# Antibody variants against a DUF1493 family protein

Target, a DUF1493 family protein from Enterobacteriaceae: MAFLTYDTRLFHDLHLFGDTAEDVLEILQREFNVDMSPFQFNKYFPAEFSKDVKYIDKLNTLLFFKLDILASKYFTSIKKKVDEIYGNYHPLTLGMIEMSIMEKKWVSPIK

Starting antibody Fv: VH: QVQLQESGGGLVQPRGSLKLSCAASGFKFAYYTMNWVRQAPGKGLEWVARIRTKMFQYATYYADSVRDRFTISRDDSQSMLYLQMNNLKTEDTGIYYCVRGLSLGRGDYWGQGTTLTVSS VL: DIQLTQSPSSLAVSAGEKVTMNCKSSQNLLGYFGFFIYIAWYRQKPGQSPKLLIYWVSKKDSGVPDRFTGSGSGTDFTLTISSVQAEDLAVYYCKQHNYGTTFGGGTKLEIK

Structure prediction before any mutation:
């Protein structure tokens, strides 16, 4: 497991999104009784079958087959698009999760 | 104790409709993602549909084989899960299980199933 | 959709023998940078509902005997039973949840 800190981001650093992110965040309500009524999932994560996920999957395929070395121009183009996608979503950090558990209510830095 | 009791199965003609129900008790139903999984006679398991909780605006997911014919829904106030099945085909025949969780594998619970037979 | 192909479709072994069964996905189940593989294994004994054995590739569910081991990565995953017992007569299913939810076709285990 990668080194985890209070600032570790679920989507941007741990690559949780769609169904798997929903599974993790469901735990807050289910196991910790956090009031999740103000929570807005798509502010932090892309939907499971969205266009954004397709670009992320494409980058993962390139990295799996080591094509970043052989097709560097194409890889750079895809990586740039994926970086833009990550910029469109607000970070959701482990610190936000911990604070929400302590407060028993979803705490959002965005008002 | 956790209980999931499916009902509403039966014999239906092709192109017919049927609604399955699953009564849940022994846990906080509103906090759990719920699923339907089916198993044709002598065949393997096939995930059919999933419905998330209110915090995800009840997002739904369907297998390609049932998309546009089946509708999963839930009533959190009565702890009920439903599967409305329209335009039924013989290949929809099988045992339908109500399943709590399923995704992460932890906390999964399977009902005993209800049988649907689609036959002319 | 992701396809999961299990092999063999069936096998028969003597009690005490080691069994390995395979689950191959049609595409990589890892997300960006390779975190979190949601492969699970279920056992369905005759006339019963499926029961979880292994989740997250290799994590045993509570109460699962030590003889059951899961492993794998990328597209190839295995379930191993180190010393098969008579009670292990069942069909075994793999399931993925990295992209939707898909079950494999099953491996039927018989005891000679």
């Amino acid at each position: 497991m990668a080194f985890l800190t209070y600032d570790t981001r679920l989507f941007h650093d741990l690559h949780l999104f769609g169904d798997t992110a929903e599974d993790v965040l469901e735990i807050l309500q289910r196991e910790f009784n956090v009031d999740m009524s103000p929570f807005q999932f798509n502010k932090y994560f892309p939907a499971e079958f969205s266009k954004d996920v397709k670009y992320i999957d494409k980058l993962n395929t390139l990295l799996f087959f080591k094509l970043d070395i052989l097709a560097s121009k194409y890889f750079t183009s895809i990586k740039k698009k994926v970086d833009e996608i990550y910029g469109n979503y607000h970070p959701l950090t482990l610190g936000m999760i911990e604070m929400s558990i302590m407060e028993k209510k979803w705490v959002s830095p965005i008002k | 104790q956790v209980q999931l009791q499916e009902s509403g199965g039966g014999l239906v003609q092709p192109r017919g409709s049927l609604k399955l129900s699953c009564a849940a008790s022994g846990f906080k139903f509103a906090y759990y993602t719920m699923n339907w999984v089916r198993q044709a006679p002598g065949k393997g398991l096939e995930w059919v549909a999933r419905i998330r909780t209110k915090m995800f605006q009840y997002a739904t997911y369907y297998a390609d084989s049932v998309r546009d014919r089946f509708t999963i829904s839930r009533d959190d106030s009565q702890s009920m899960l439903y599967l409305q099945m329209n335009n039924l085909k013989t290949e929809d025949t099988g045992i339908y299980y109500c399943v709590r969780g399923l995704s992460l594998g932890r906390g999964d619970y399977w009902g005993q199933g209800t049988t649907l037979t689609v036959s002319s | 959709d992701i396809q999961l192909t299990q092999s063999p479709s069936s096998l028969a072994v003597s009690a005490g023998e080691k069994v390995t069964m395979n689950c191959k996905s049609s595409q990589n189940l890892l997300g960006y940078f390779g975190f979190f593989i949601y492969i699970a294994w279920y056992r369905q004994k005759p006339g019963q509902s499926p029961k979880l054995l292994i989740y997250w590739v290799s994590k045993k569910d509570s109460g699962v005997p030590d003889r059951f081991t899961g492993s794998g990565s990328g597209t190839d995953f295995t379930l191993t039973i180190s010393s098969v017992q008579a009670e292990d007569l069942a069909v075994y299913y793999c399931k993925q949840h990295n992209y939707g939810t898909t079950f494999g076709g099953g491996t039927k285990l018989e005891i000679k």

In the starting model, the heavy chain covered a helical stretch of the target bearing acidic D19, E22, D23 and E26, along with nearby L25, F39 and F41. The light chain reached target L14, H15, T20 and F64. Residues are numbered sequentially along each chain, without an antibody numbering scheme.

All structures and binding effects here were computed, not measured. Each mutant was compared with the parent sequence, the best design up to that point.

## Around the acidic helix

Heavy-chain Y31K with light-chain F33Y was predicted to be neutral. The lysine lay against target Q29 and R30 as the tyrosine had, and light-chain position 33 stayed on target H15.

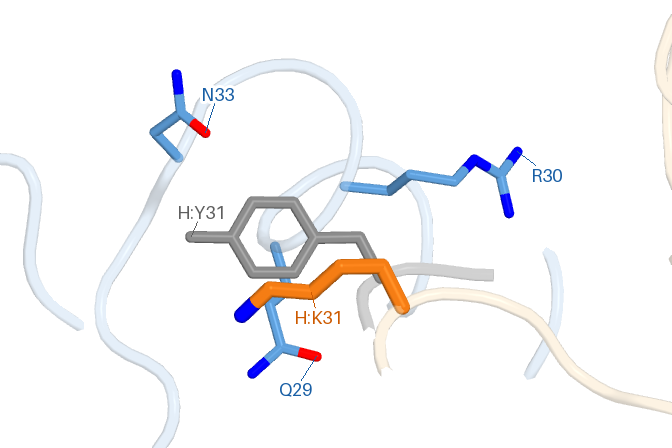
Heavy-chain Y31K beside target Q29, R30 and N33, with the old side chain gray, the new one orange and target residues blue. Each close-up shows one of several predicted models, with close polar atoms joined by dashes; the text follows the consensus of the predictions, so the two can differ.

For heavy-chain R50N and F56V, the predicted effect was strongly negative, and the complex could not be modelled reliably. R50 had formed a salt bridge with target D19, while F56 had rested against target E22, L25, E26, F39 and F41. Losing the charge, the large ring or both probably undermined the fit.

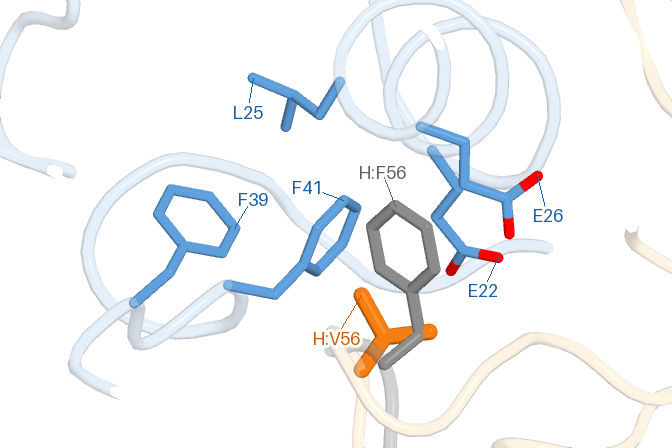
Heavy-chain F56V with target E22, L25, E26, F39 and F41.

The heavy-chain pair Q57R and S103N was predicted to be beneficial and entered the parent sequence. Position 57 had no consistent target contact before or after, and position 103 traded a hydrogen bond to target D23 for simple packing. These contacts did not explain the gain.

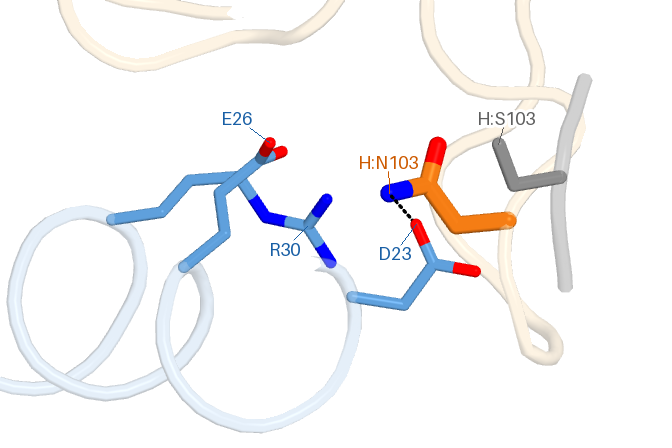
Heavy-chain S103N with target D23, E26 and R30.

Heavy-chain R52N with light-chain Y99M was predicted to be strongly deleterious, leaving no dependable binding mode. Y99 had only grazed target N60, but R52 had formed salt bridges with target D19, E22, D23 and E26. A short, uncharged asparagine could hardly replace that network, making it the likelier cause.

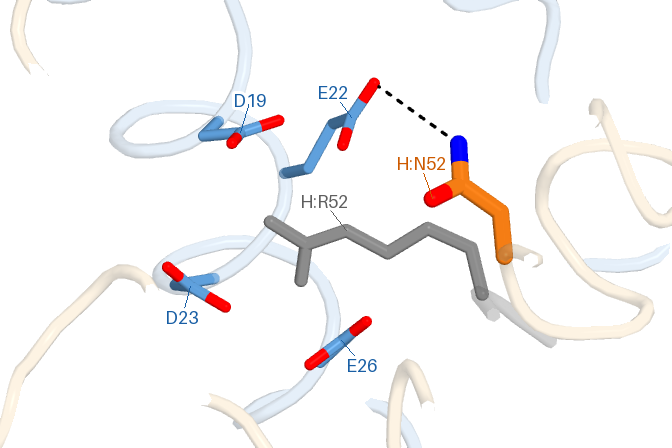
Heavy-chain R52N with target D19, E22, D23 and E26.

Heavy-chain Y31W and L104N had a neutral predicted effect. The tryptophan kept target Q29 but lost R30, and the asparagine gave up leucine's packing against target D23, merely brushing I27 and R30.

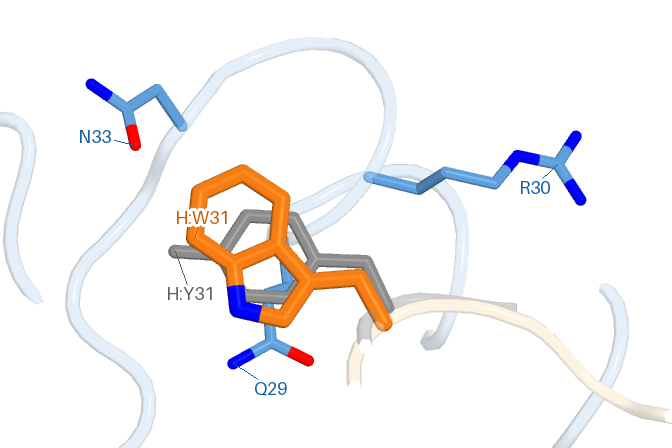
Heavy-chain Y31W with target Q29, R30 and N33.

The predicted effect of heavy-chain F56Y with light-chain F36L was negative. The tyrosine hydrogen-bonded to the backbone of target E22 and reached F39, but lost L25 and E26. Light-chain position 36 made no lasting contact either way, so the added hydroxyl may have unsettled the ring in its largely hydrophobic surroundings.

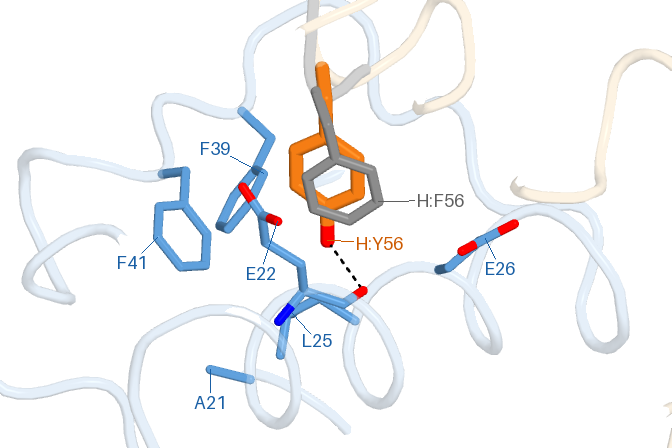
Heavy-chain F56Y with target E22, L25, E26, F39 and F41.

## CDR-L1 and the heavy-chain loops

Light-chain Y32T and F33Y were predicted to be neutral. The threonine preserved packing against target L63 and a backbone hydrogen bond to N60, which needs no particular side chain. Y33 stayed on target H15 and added a backbone hydrogen bond there.

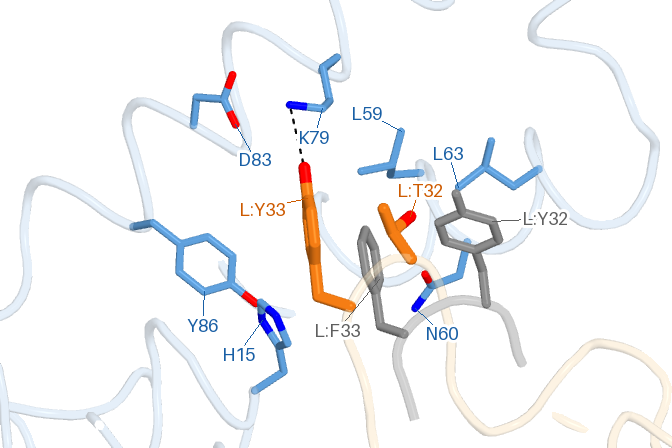
Light-chain Y32T and F33Y with target H15, N60 and L63.

Light-chain Y32F with Y38R also came out neutral in the prediction. Position 32 moved from target N60 and L63 to L14. At position 38, arginine replaced packing against target T20 with a hydrogen bond and formed a salt bridge with D23, without net benefit to the pair.

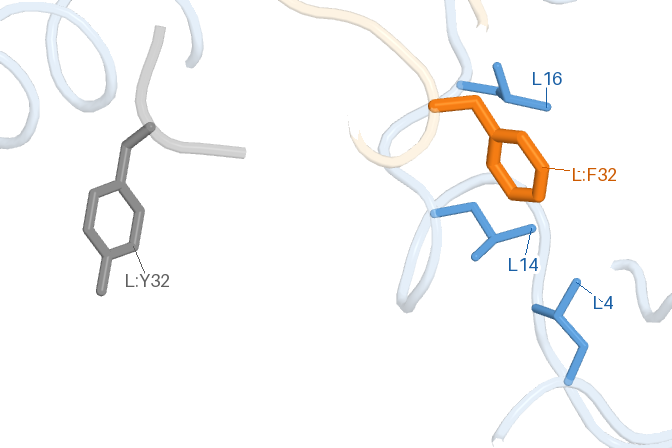
Light-chain Y32F with target L4, L14 and L16, the old binder overlaid on the new pose.

Combining heavy-chain Y32K with light-chain G31N gave a strongly negative predicted effect. The tyrosine had leaned on target R30, whereas the lysine scarcely reached it, and neighboring heavy-chain Y31 lost R30 too. Like charges may have repelled. Light-chain position 31 also lost its faint contact with target N60, so the cause was not isolated.

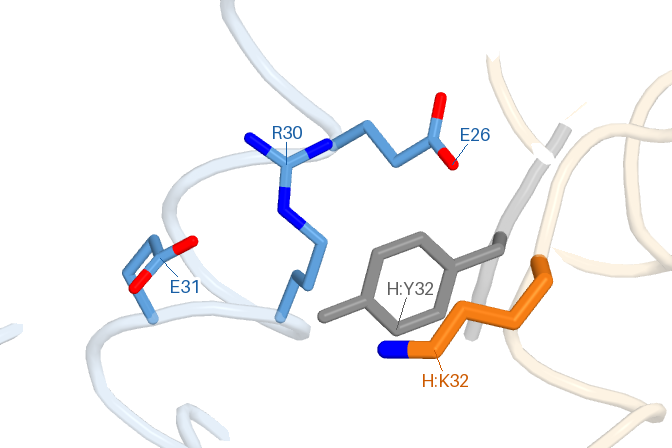
Heavy-chain Y32K with target E26, R30 and E31.

A mutant carrying heavy-chain N103D and light-chain F33L was predicted to be neutral. The aspartate formed a salt bridge with target R30 but sat near acidic D23 and E26, so attraction and repulsion may have cancelled. The leucine kept target H15 and gained a backbone hydrogen bond to N60.

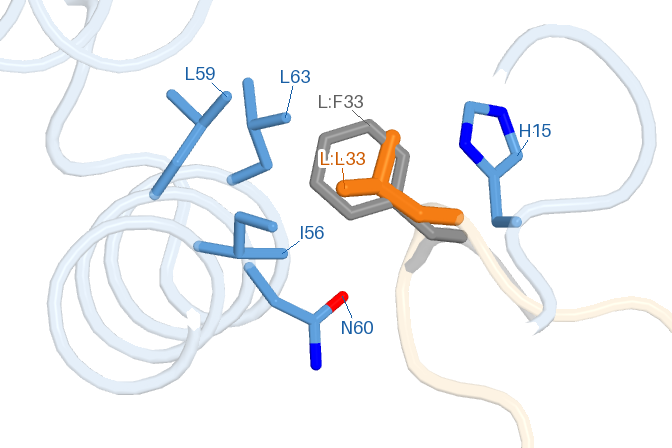
Light-chain F33L with target H15, N60 and L63.

## CDR-H2 and the CDR3 loops

Heavy-chain R52K and L104Q were predicted to be strongly deleterious, and no credible complex emerged. Lysine kept the positive charge but lacked arginine's broad guanidinium group, which can engage several carboxylates at once. The glutamine replaced a leucine that had rested on target D23.

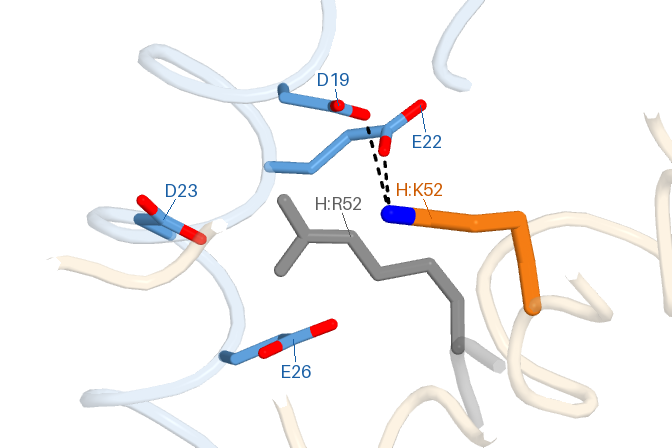
Heavy-chain R52K with target D19, E22, D23 and E26.

With heavy-chain R52K and L104Y, the predicted effect was again strongly negative and the pose unresolved. Position 104 had accepted asparagine in a neutral mutant, whereas every mutant lacking R52 lost its pose. This pointed to the arginine, though it was never swapped alone.

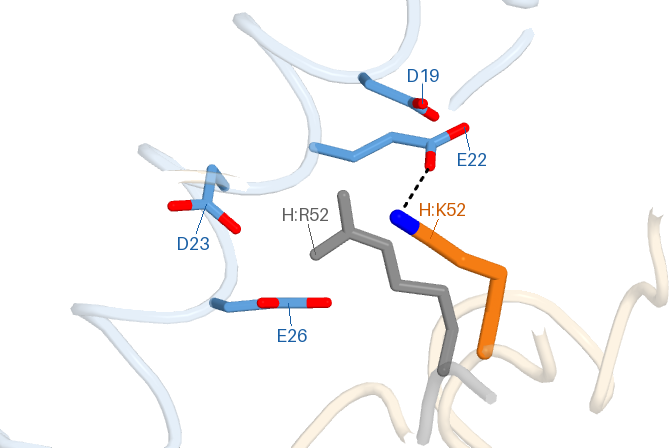
Heavy-chain R52K amid target D19, E22, D23 and E26.

Light-chain F33N with Y99R had a positive predicted effect, and both swaps were carried forward. Where tyrosine had hardly met the target, R99 formed salt bridges with target E48 and D57 and lay against F17 and V53. Its long stem and charged tip plausibly suited this mixed patch. N33 left target H15 and hydrogen-bonded to T20, so either swap could have contributed.

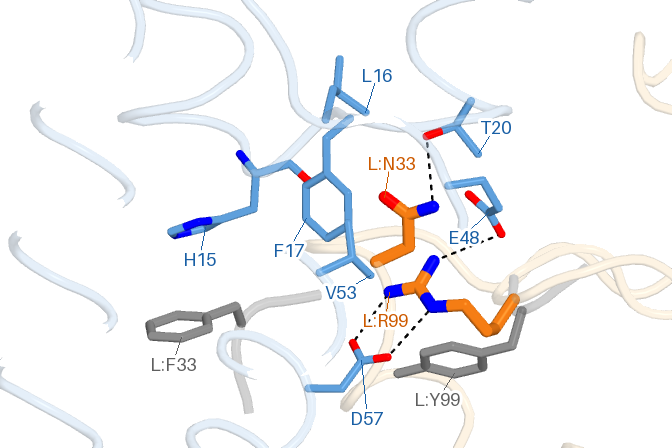
Light-chain F33N and Y99R with target H15, F17, T20, E48, V53 and D57, the old binder overlaid on the new pose.

## CDR-H2 and CDR-L1

Heavy-chain R50S with light-chain F36Y was predicted to be deleterious. The serine lost the salt bridge to target D19, and light-chain R99 slipped off target F17. The tyrosine's new contact with target L16 apparently did not compensate. As with R50N, removing this charge accompanied a poorer prediction.

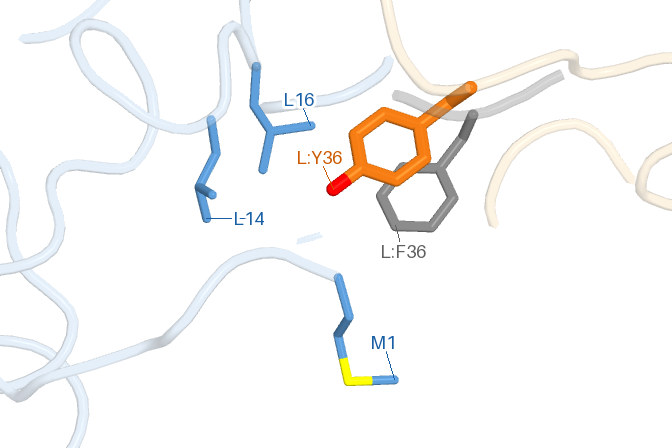
Light-chain F36Y with target M1, L14 and L16.

For heavy-chain M55F and light-chain G34S, the predicted effect was negative. The phenylalanine retained target Q29, M36 and F39 but lost L25 and E26, and adjacent heavy-chain F56 lost target F39. A rigid ring may have fitted less well than flexible methionine. Light-chain position 34 remained marginal to target L14 and H15.

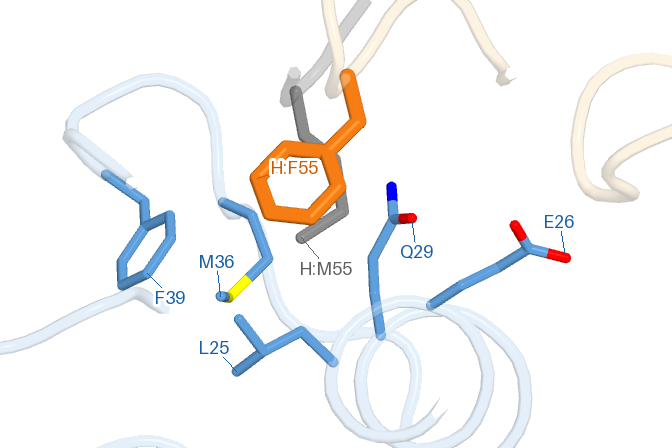
Heavy-chain M55F with target L25, E26, Q29, M36 and F39.

Heavy-chain T53Y paired with light-chain G34N was predicted to be deleterious. Threonine had only skimmed target E26 and Q29, whereas tyrosine pressed against both and hydrogen-bonded to Q29. However, the pose shifted, and heavy-chain Y31 lost its packing with target Q29 and R30, possibly through crowding. The asparagine just reached target L16.

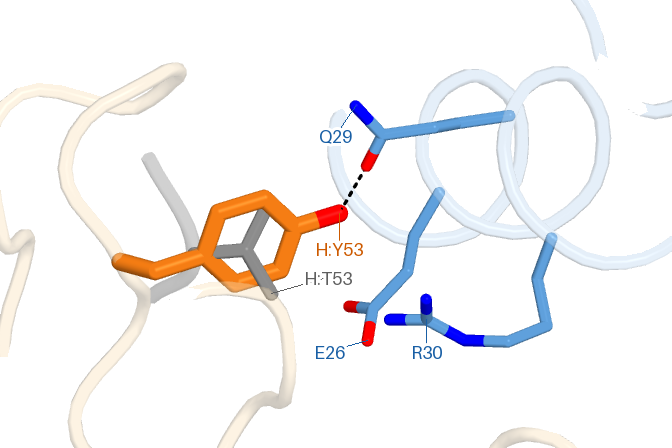
Heavy-chain T53Y with target E26, Q29 and R30.

Heavy-chain T53S with light-chain G31I was predicted to be beneficial and became the parent sequence. The serine remained peripheral, near target Q29. The isoleucine kept glycine's backbone hydrogen bond to target N60 and added packing against N60, T61, F64 and F65. Covering this partly aromatic surface was the likelier source of the gain, which came despite light-chain N33 losing its hydrogen bond to target T20.

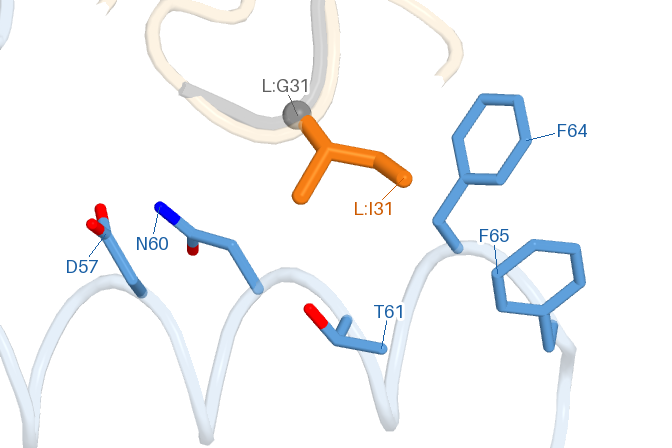
Light-chain G31I with target D57, N60, T61, F64 and F65.

## The resulting interface

The best design carried heavy-chain T53S, Q57R and S103N, and light-chain G31I, F33N and Y99R. Its predicted binding was far better than that of the starting antibody, with a confidently modelled interface.

Its sequence: VH: QVQLQESGGGLVQPRGSLKLSCAASGFKFAYYTMNWVRQAPGKGLEWVARIRSKMFRYATYYADSVRDRFTISRDDSQSMLYLQMNNLKTEDTGIYYCVRGLNLGRGDYWGQGTTLTVSS VL: DIQLTQSPSSLAVSAGEKVTMNCKSSQNLLIYNGFFIYIAWYRQKPGQSPKLLIYWVSKKDSGVPDRFTGSGSGTDFTLTISSVQAEDLAVYYCKQHNRGTTFGGGTKLEIK

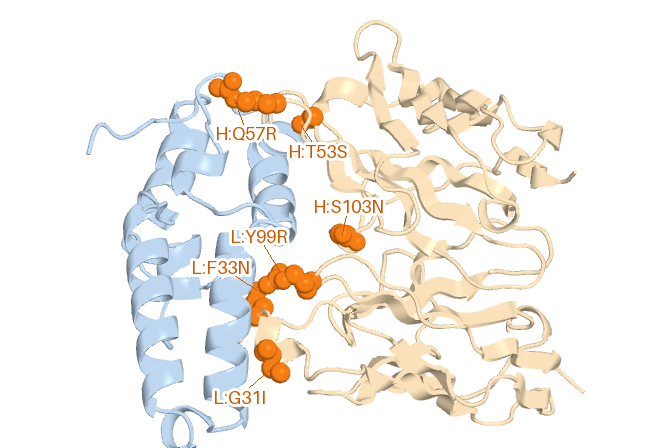
The whole final complex, with the target pale blue, the binder pale orange and side chains that differ from the start as orange spheres.

Swaps came in pairs, so preferences at single positions are inferences. The predictions favor arginine facing the target's acidic patches: heavy-chain R52 at target D19, E22 and D23, heavy-chain R50 at target D19, and light-chain R99 at target E48 and D57.

They also favor fitted hydrophobic side chains, with heavy-chain M55 and F56 over the surface formed by target L25, M36, F39 and F41, and light-chain I31 against target F64 and F65. Heavy-chain Y32 is best kept against target R30, and heavy-chain position 53 kept small. Heavy-chain position 31 and light-chain positions 32 and 33 appear more permissive.

The predictions argue against replacing heavy-chain R50 or R52, even with lysine at 52, and against a ring at heavy-chain 53 or 55, valine or tyrosine at heavy-chain 56, or lysine at heavy-chain 32. They give little reason to add a hydrogen bond at the expense of existing packing.